# Side-chain swaps in an antibody Fv against Immunity protein 7

The starting design was an antibody Fv modelled against a mostly helical surface of Immunity protein 7 from Chryseobacterium.

Target sequence, possibly one domain of the protein: MFDYKGWLTLSYDPYEEDAIKLKEQISDLNEHIINLNNNAQFAKVINCNENYTLSLIGTLNHENGMINELKQLLNFIGKILPGTYGVIYYRDQDGLNYNSYIVLRLAKSKVEILSDYILSPCIPTIED

Starting design: VH: QVQLVQSGAEVKKPGASVKVSCKASGYTFTDYYIHWVRQAPGQGLEWVGWINPELGLTFYAQKFRGRVTMTRDTSISTAYMELSRLRSDDTAVYYCARRSLRGLGRALDYWGRGTLVTVSS VL: QAVLTQPPSVSGAPGQRVTISCTGSSSNTDNLLYIHWYQQLPGTAPKLLIYGDDKRASGVPDRFSGSKSGTSASLAITGLQAEDEADYYCQSYDYIQNVTVFGGGTQLTVL

Folding the sequences together gives this model.
């Protein structure tokens, strides 16, 4: 079992936001997401009062290179939407870290890999 | 100097396939989309689709879905467009053009010189 | 899907001003963001002239200008010269249909 879940607050420039450029880049992002969703992945841009959030949720039988795909997507988003920040939690129950989530954090166009100390260790924190 | 160098003219029969190349130089290839645009003789410009060279992801105009395949080789900074099941009305000059990942409002800022594809019996 | 309409041809004498219009259809103009303009000299590839409605590309003389008002965009050429004889295309992006759209093109003749 491999699962991931996360969110990104989408922004072109966190100091002087350009609404037109933001919408343009979100349109490019949506075109990329169409291909991801066709592969039975779940990603959606949610607009609440001009506040745009990318939601990412997926559950797969096996990891199958999904960690690398998530990292590539985050790097791409960091290039086209440089003000974006957020996190994706993932857990590979067939992997070496089967009892823990790993956190991919995008901020300032950089992707960092972090340990999770909130939900992990999954046994016993969230599972018994 | 930014350049997009395209492969030479092609003559094909109906039902065949053609693969046009577009070699980029003078910039970082993976920082720009490559669009393909065609122009039939005496006609206007028609958008075919784009490829993201970093990710290999593509987006095609509905008219060409199922017949067009866009690929790239990042090691030689080259994009490709393949069009299958050619018809006589596919006779056109096929251009590659680049678009910045951000900025310029989706303008196509540099164009290749075009590749004439002629489809005749 | 978006449609951009241009006049098929325009003409002007040297030194005069000409304008070329680019009009979106009423059903799809709200889906369009920026209008860009390209010049295509005979036998050559298109070249970016104006981007983002009104910004000149590098090396483009200031006698070329773009504007947009409502559903209509315009390319203006002042001080018309023989070398301006070309086809001109407007282009936009329909962000609802996710398609790149070109106008039908306008042939400029310098008399």
């Amino acid at each position: 079992m491999f699962d991931y879940k996360g969110w990104l607050t989408l922004s072109y420039d966190p100091y002087e936001e350009d609404a037109i450029k933001l919408k343009e880049q979100i349109s490019d992002l949506n075109e990329h997401i169409i291909n991801l969703n066709n592969n039975a992945q779940f990603a959606k841009v949610i607009n609440c009062n001009e506040n745009y959030t990318l939601s990412l949720i997926g559950t797969l039988n096996h990891e199958n290179g999904m960690i690398n795909e998530l990292k590539q997507l985050l790097n791409f988003i960091g290039k086209i939407l440089p003000g974006t920040y957020g996190v994706i939690y993932y857990r590979d129950q067939d992997g070496l870290n089967y009892n823990s989530y790993i956190v991919l954090r995008l901020a300032k166009s950089k992707v960092e890999i972090l340990s999770d100390y909130i939900l992990s260790p999954c046994i016993p924190t969230i599972e018994d | 100097q930014v350049q997009l160098v395209q492969s030479g003219a092609e003559v094909k029969k109906p039902g065949a396939s053609v693969k046009v190349s577009c070699k980029a130089s003078g910039y970082t290839f993976t920082d720009y989309y490559i669009h393909w645009v065609r122009q039939a003789p005496g006609q206007g410009l028609e958008w075919v689709g784009w490829i993201n060279p970093e990710l290999g992801l593509t987006f095609y105009a509905q008219k060409f879905r199922g017949r067009v395949t866009m690929t790239r080789d990042t090691s030689i900074s080259t994009a490709y467009m393949e069009l299958s099941r050619l018809r006589s009305d596919d006779t056109a000059v096929y251009y590659c053009a680049r678009r910045s990942l951000r900025g310029l409002g989706r303008a196509l800022d540099y164009w290749g010189r075009g590749t004439l594809v002629t489809v005749s019996s | 899907q978006a449609v951009l309409t241009q006049p098929p041809s325009v003409s002007g004498a040297p030194g005069q001003r000409v304008t070329i219009s680019c009009t979106g259809s009423s059903s799809n103009t709200d889906n369009l963001l920026y209008i860009h303009w390209y010049q295509q000299l005979p036998g050559t590839a298109p070249k970016l002239l104006i981007y983002g409605d009104d910004k000149r590309a590098s090396g483009v003389p200031d006698r070329f200008s773009g504007s947009k008002s409502g559903t209509s965009a315009s390319l203006a050429i002042t001080g018309l010269q023989a070398e301006d004889e070309a086809d001109y295309y407007c282009q936009s992006y329909d962000y609802i249909q996710n398609v790149t759209v070109f106008g039908g093109g306008t042939q400029l003749t310098v008399l």

Binder residues are marked HC (heavy chain) or LC (light chain) and numbered sequentially along each chain, not by an antibody scheme. All structures and effects on binding came from a structure prediction model, and none was measured.

The HC loops gathered around target Asp28, Glu31 and His32 and reached across to Phe76, Lys79 and Pro82. The LC sat alongside, covering target Ile20, Glu24 and Ser27 and sharing Glu31. Charges were paired in both directions: HC Arg99 and Arg106 faced the target's acidic patch, while HC Glu54 met target Lys79.

## Trial 1: HC R102S

HC R102S sharply reduced predicted binding relative to the start. In CDR-H3, HC Arg102 had rested against target Pro82, and with serine there the model could not place the Fv reliably. Arginine offers a long aliphatic stem as well as a charge, and serine probably lacked the reach to replace it.

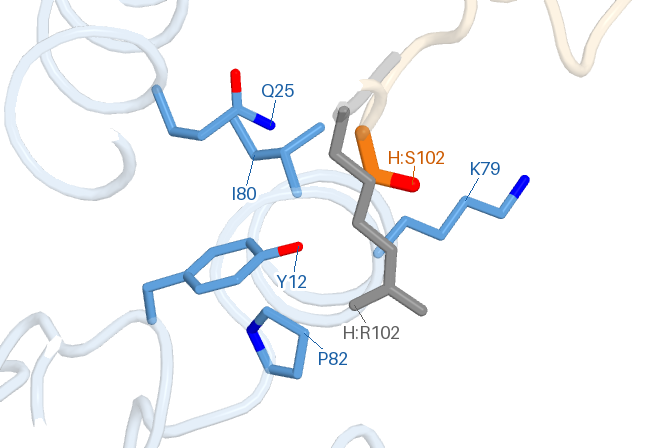
HC R102S near target Tyr12, Gln25, Lys79, Ile80 and Pro82, with the old side chain gray, the new one orange and target residues blue. Throughout, dashed lines are the polar contacts of just the one model drawn; a bond that most other predictions lack is treated as absent in the text.

## Trial 2: HC Y33E

The swap HC Y33E brought a large predicted loss. The CDR-H1 tyrosine had lain against target Asp28 and His32, whereas the variant had no dependable pose. Glutamate removed a broad ring and would have put a negative charge beside target Asp28, either of which could have been costly.

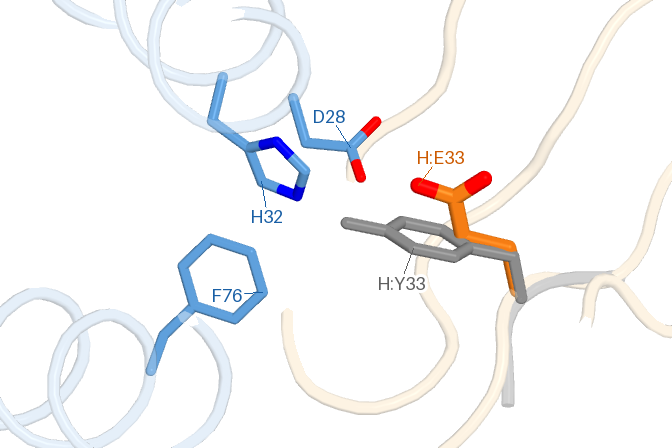
HC Y33E, laid onto the earlier design's pose, with target Asp28, His32 and Phe76.

## Trial 3: HC G103F

With HC G103F, the design ranked far lower than the running best. This CDR-H3 glycine had made no persistent contact with the target, and the variant's placement was uncertain, so contacts did not explain the result. The loop may have needed glycine's backbone freedom, or lacked room for a phenyl ring.

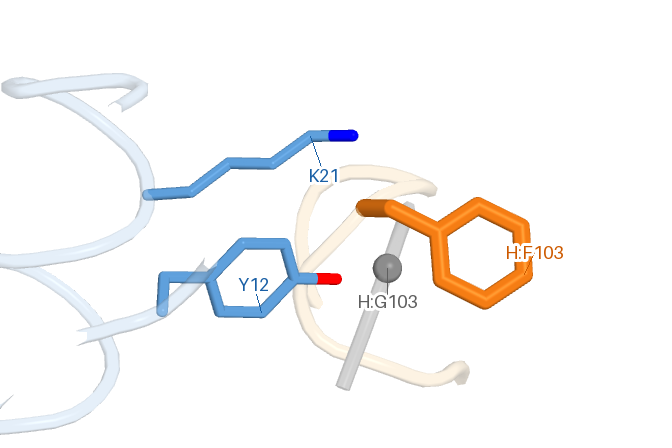
HC G103F, superposed on the earlier design's pose, with target Tyr12 and Lys21.

## Trial 4: LC Y93D

Predicted binding was greatly reduced by LC Y93D. From CDR-L3, the tyrosine had hydrogen-bonded to target Ser27 and Glu31; with aspartate, no convincing docking emerged. Aspartate is much shorter, lacks the hydroxyl donor and would likely be repelled by target Glu31.

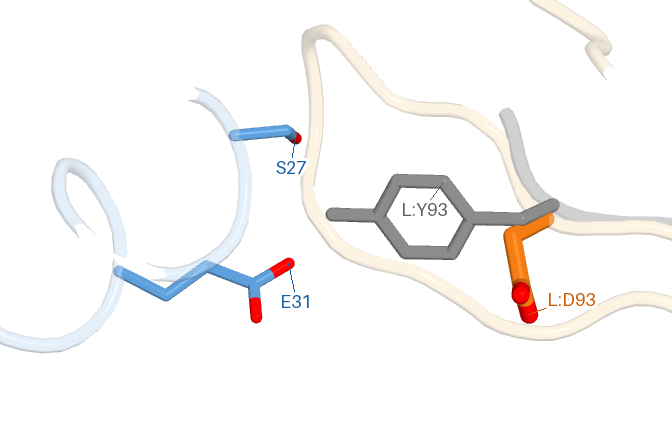
LC Y93D, laid onto the earlier design's pose, with target Ser27 and Glu31.

## Trial 5: HC W50R

HC W50R ranked far lower than the start. The CDR-H2 tryptophan had covered target Glu31 and His32 and hydrogen-bonded to the glutamate. Arginine might seem a natural partner for that acid, yet the model could not settle on a pose. This suggested that the flat indole supplied a fit that positive charge could not replace.

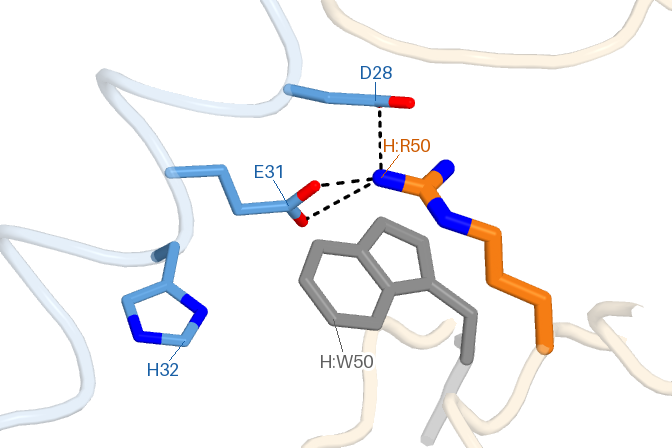
HC W50R with target Asp28, Glu31 and His32.

## Trial 6: LC Y95S

A large predicted loss followed LC Y95S. The CDR-L3 tyrosine had only grazed target Ser27, but the serine variant could not be docked with confidence. So faint a contact hardly accounted for the loss, and bulk here may have helped to shape the loop.

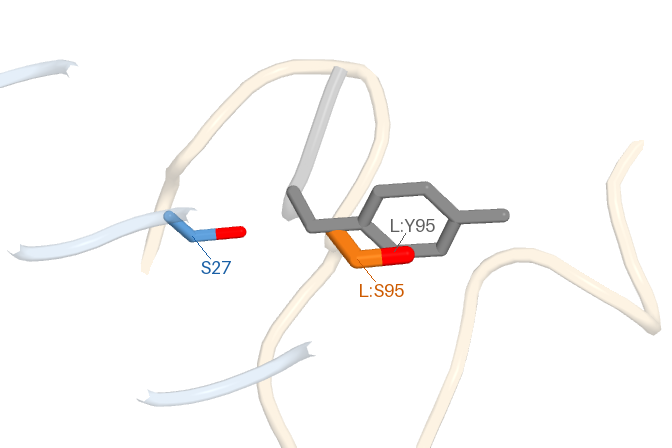
LC Y95S with target Ser27.

## Trial 7: HC L101S

HC L101S left predicted binding essentially unchanged and was not kept. The CDR-H3 leucine had made a backbone hydrogen bond to target Gln25, while serine held no lasting contact. The Fv also shifted: HC Tyr33 left target Asp28 and His32 for Glu31, and HC Trp50 lost its hydrogen bond to Glu31 but met target Ile34. The new contacts may have offset the old.

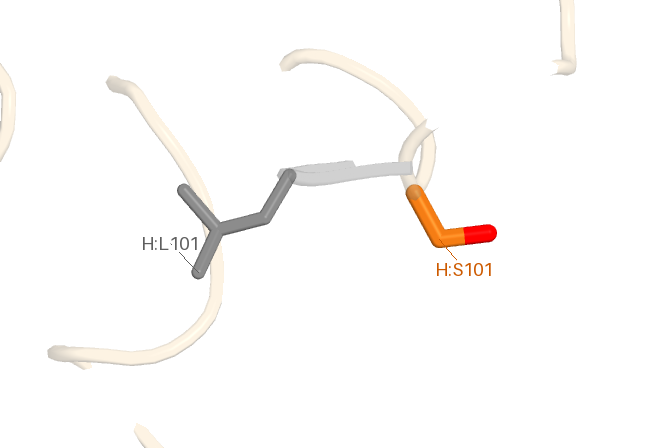
HC L101S, with the old binder laid onto the new pose and no target residue close enough to draw.

## Trial 8: HC N52V

Predicted binding was reduced with HC N52V. In CDR-H2, the asparagine had hydrogen-bonded to target His32, and the valine variant gave no trustworthy pose. Valine is similar in size but has no polar group, so loss of that bond was a plausible cause.

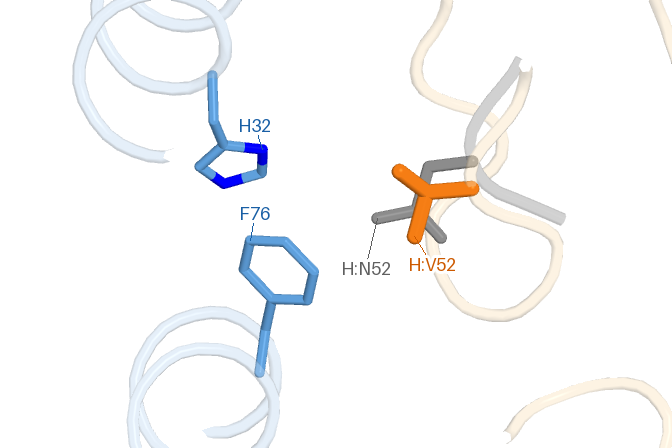
HC N52V with target His32 and Phe76.

## Trial 9: HC Y33N

HC Y33N produced a large predicted loss. Without the ring that had lain on target Asp28 and His32, the Fv again had no well-defined placement. Because neutral asparagine fared as poorly as glutamate, charge repulsion could not be the whole story, and the missing tyrosine was the likelier common cause.

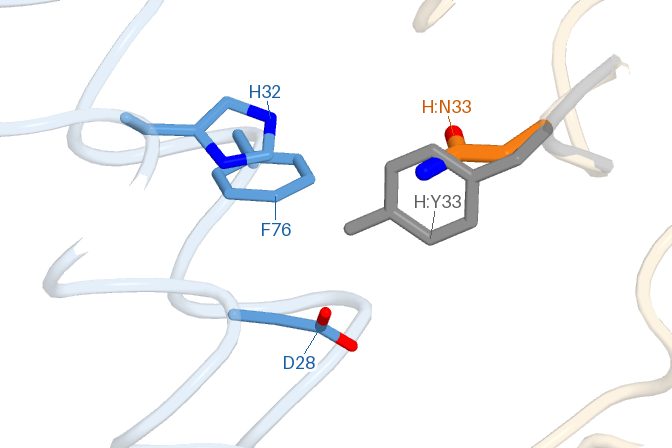
HC Y33N, superposed on the earlier design's pose, with target Asp28, His32 and Phe76.

## Trial 10: HC L57K

The HC L57K variant ranked about level with the start, which remained the running best. The CDR-H2 leucine had touched target His32 and Asn35; lysine kept Asn35, left His32 and hydrogen-bonded to target Asn37. The pose shifted, with HC Tyr33 and Trp50 changing partners much as in trial 7 and HC Arg99 gaining a salt bridge to target Glu31. A long, charged side chain thus seemed tolerable in a rearranged interface.

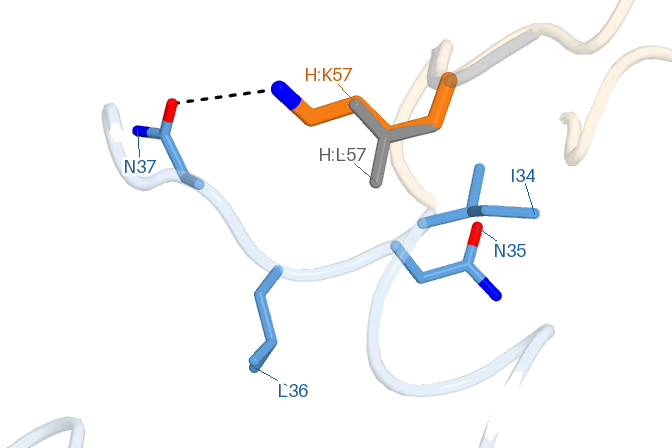
HC L57K, with the old binder laid onto the new pose, beside target Ile34, Asn35, Leu36 and Asn37.

## Trial 11: LC Y95I

LC Y95I improved predicted binding and became the running best. Where tyrosine had brushed target Ser27, isoleucine packed against target Lys23. Across the interface, HC Asn52 gained packing with target His32, and HC Leu55 with target Gln72. Taken with the serine result, this suggested that the position needed nonpolar bulk, and that a compact, branched shape suited the lysine's aliphatic stem better than a ring.

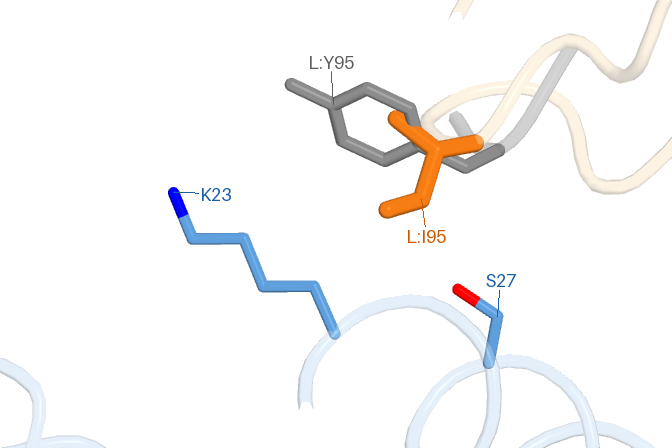
LC Y95I with target Lys23 and Ser27.

## Trial 12: LC T100W

Adding LC T100W gave a predicted gain, making LC Y95I/T100W the running best. Neither threonine nor tryptophan at this CDR-L3 position made a stable target contact. Elsewhere, HC Leu101 met target Lys79, HC Arg106 hydrogen-bonded to target Gln25 and LC Leu33 reached target Ile20, while HC Trp50 and LC Tyr93 lost their hydrogen bonds to target Glu31. The effect was presumably indirect, perhaps through the indole filling space within the Fv and bracing nearby loops.

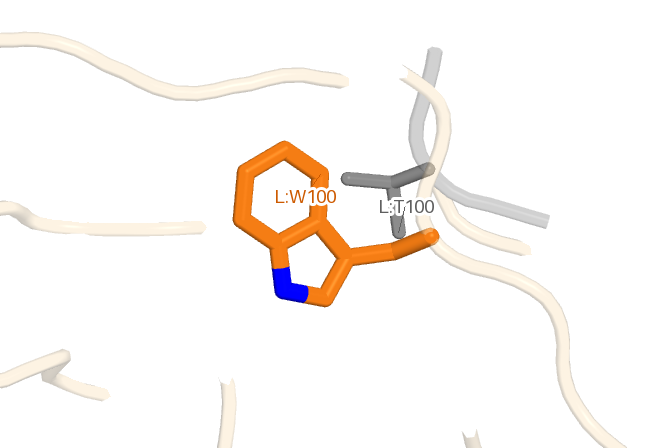
LC T100W, with no target residue near enough to draw.

## Trial 13: HC R102S

Made on the new running best, HC R102S reduced predicted binding and was dropped. Here the arginine had lain against target Tyr12 and Pro82 and hydrogen-bonded to the backbone of target Lys79. Serine only skimmed target Tyr12, Gln25 and Lys79, and neighbouring HC Leu101 lost its contact with Lys79. Arginine's reach appeared to matter in both backgrounds.

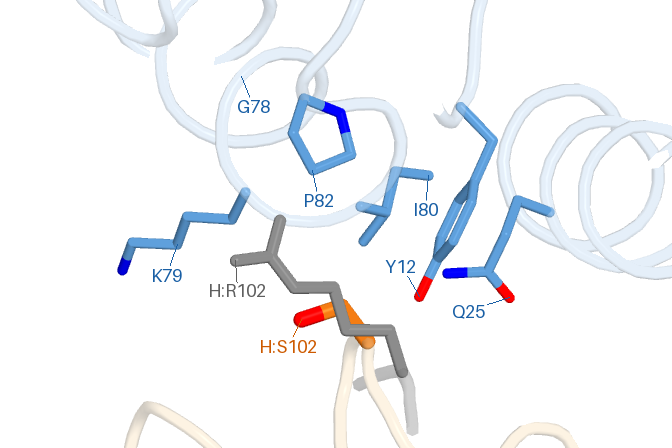
HC R102S with target Tyr12, Gln25, Gly78, Lys79, Ile80 and Pro82.

## Trial 14: HC E54T

HC E54T ranked far lower than the running best. The CDR-H2 glutamate had formed a salt bridge with target Lys79, which the shorter, neutral threonine scarcely reached. HC Arg106 also lost its hydrogen bond to target Gln25. The size of the predicted loss suggested that the charge pair anchored this side of the interface.

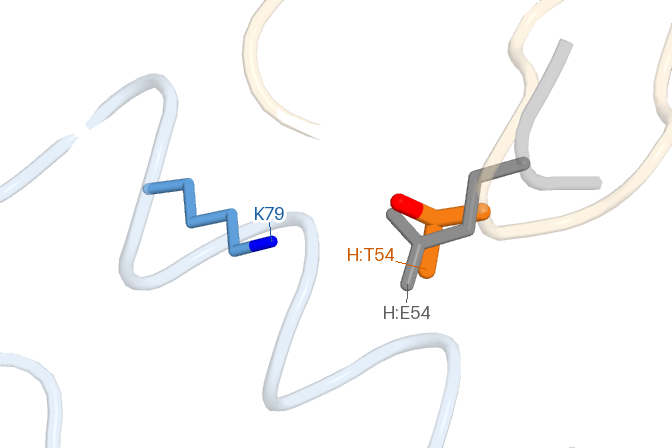
HC E54T with target Lys79.

## Trial 15: HC L57T

With HC L57T the design ranked higher, and the swap was carried forward. Leucine had by now been lying against target Glu31 and His32; threonine gave up Glu31 but both packed against His32 and hydrogen-bonded to it. HC Tyr33 also gained a hydrogen bond to that histidine, HC Asn52 met target Phe76, and HC Asp31 formed a salt bridge with target Lys79. In exchange, LC Tyr34 left target Ile20 and LC Asn98 lost its bond to target Ser27. A small hydroxyl-bearing side chain may have let the HC settle more closely around the histidine.

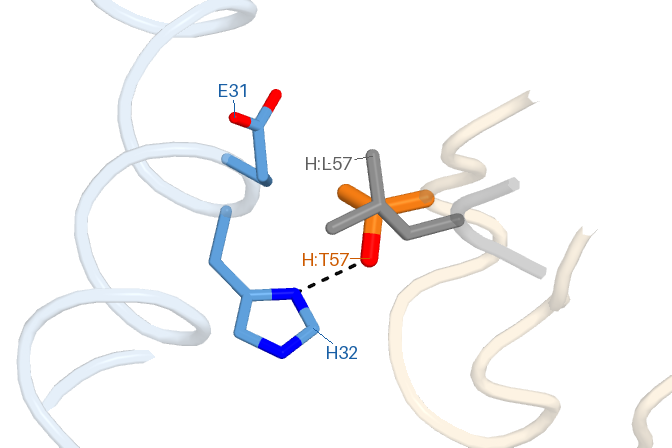
HC L57T with target Glu31 and His32.

## Trial 16: HC T57N

HC T57N led to a predicted loss, so threonine stayed. Asparagine still touched target His32 but made no hydrogen bond to it. The contacts just gained by HC Asp31, Tyr33 and Asn52 disappeared, although LC Tyr34 returned to target Ile20. Polarity alone seemed insufficient, and the placement of threonine's hydroxyl probably mattered.

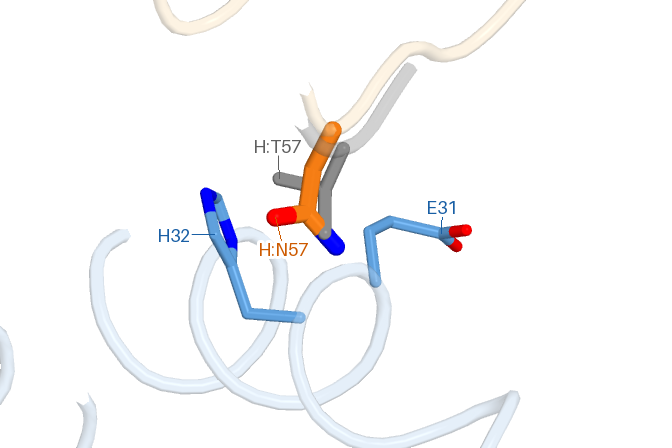
HC T57N with target Glu31 and His32.

## The best design and what the predictions favored

The overall best combined HC L57T with LC Y95I/T100W. It ranked far higher than the start in predicted binding, and its interface was modelled with moderate confidence.

Final design: VH: QVQLVQSGAEVKKPGASVKVSCKASGYTFTDYYIHWVRQAPGQGLEWVGWINPELGTTFYAQKFRGRVTMTRDTSISTAYMELSRLRSDDTAVYYCARRSLRGLGRALDYWGRGTLVTVSS VL: QAVLTQPPSVSGAPGQRVTISCTGSSSNTDNLLYIHWYQQLPGTAPKLLIYGDDKRASGVPDRFSGSKSGTSASLAITGLQAEDEADYYCQSYDIIQNVWVFGGGTQLTVL

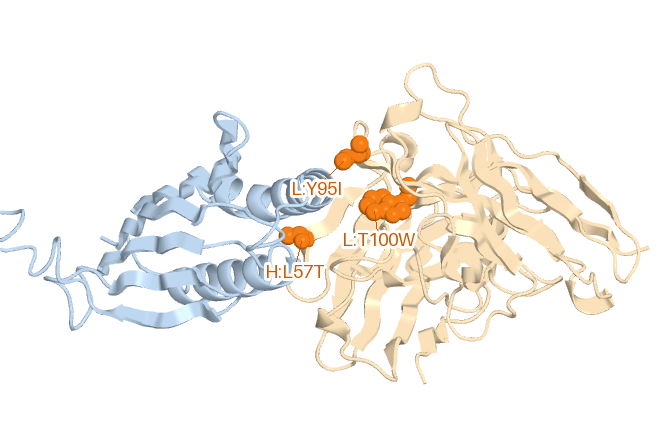
The whole final complex, with the target pale blue, the binder pale orange and the side chains that differ from the start as orange spheres.

Around target Asp28, Glu31 and His32, the predictions favored aromatic rings at HC Tyr33 and Trp50, beside the small polar side chains of HC Asn52 and Thr57. HC Arg99 and Arg106 paired with target Asp28, though neither was varied. Near target Lys79, they favored an acid at HC Glu54 and the long reach of HC Arg102 toward target Tyr12 and Pro82. On the LC, they preferred branched, nonpolar Ile95 against target Lys23 and bulky LC Trp100 in an apparently supporting role.

The predictions argued against replacing the central rings with charged or small polar residues, shortening HC Arg102 or LC position 95 to serine, neutralizing HC Glu54, putting valine at HC Asn52 or crowding HC Gly103. They also disfavored an acid at LC Tyr93, although that tyrosine was no longer among the final contacts. Overall, they favored a binder that enclosed target His32 with rings and well-placed hydrogen bonds and met target Asp28 and Lys79 with opposite charges.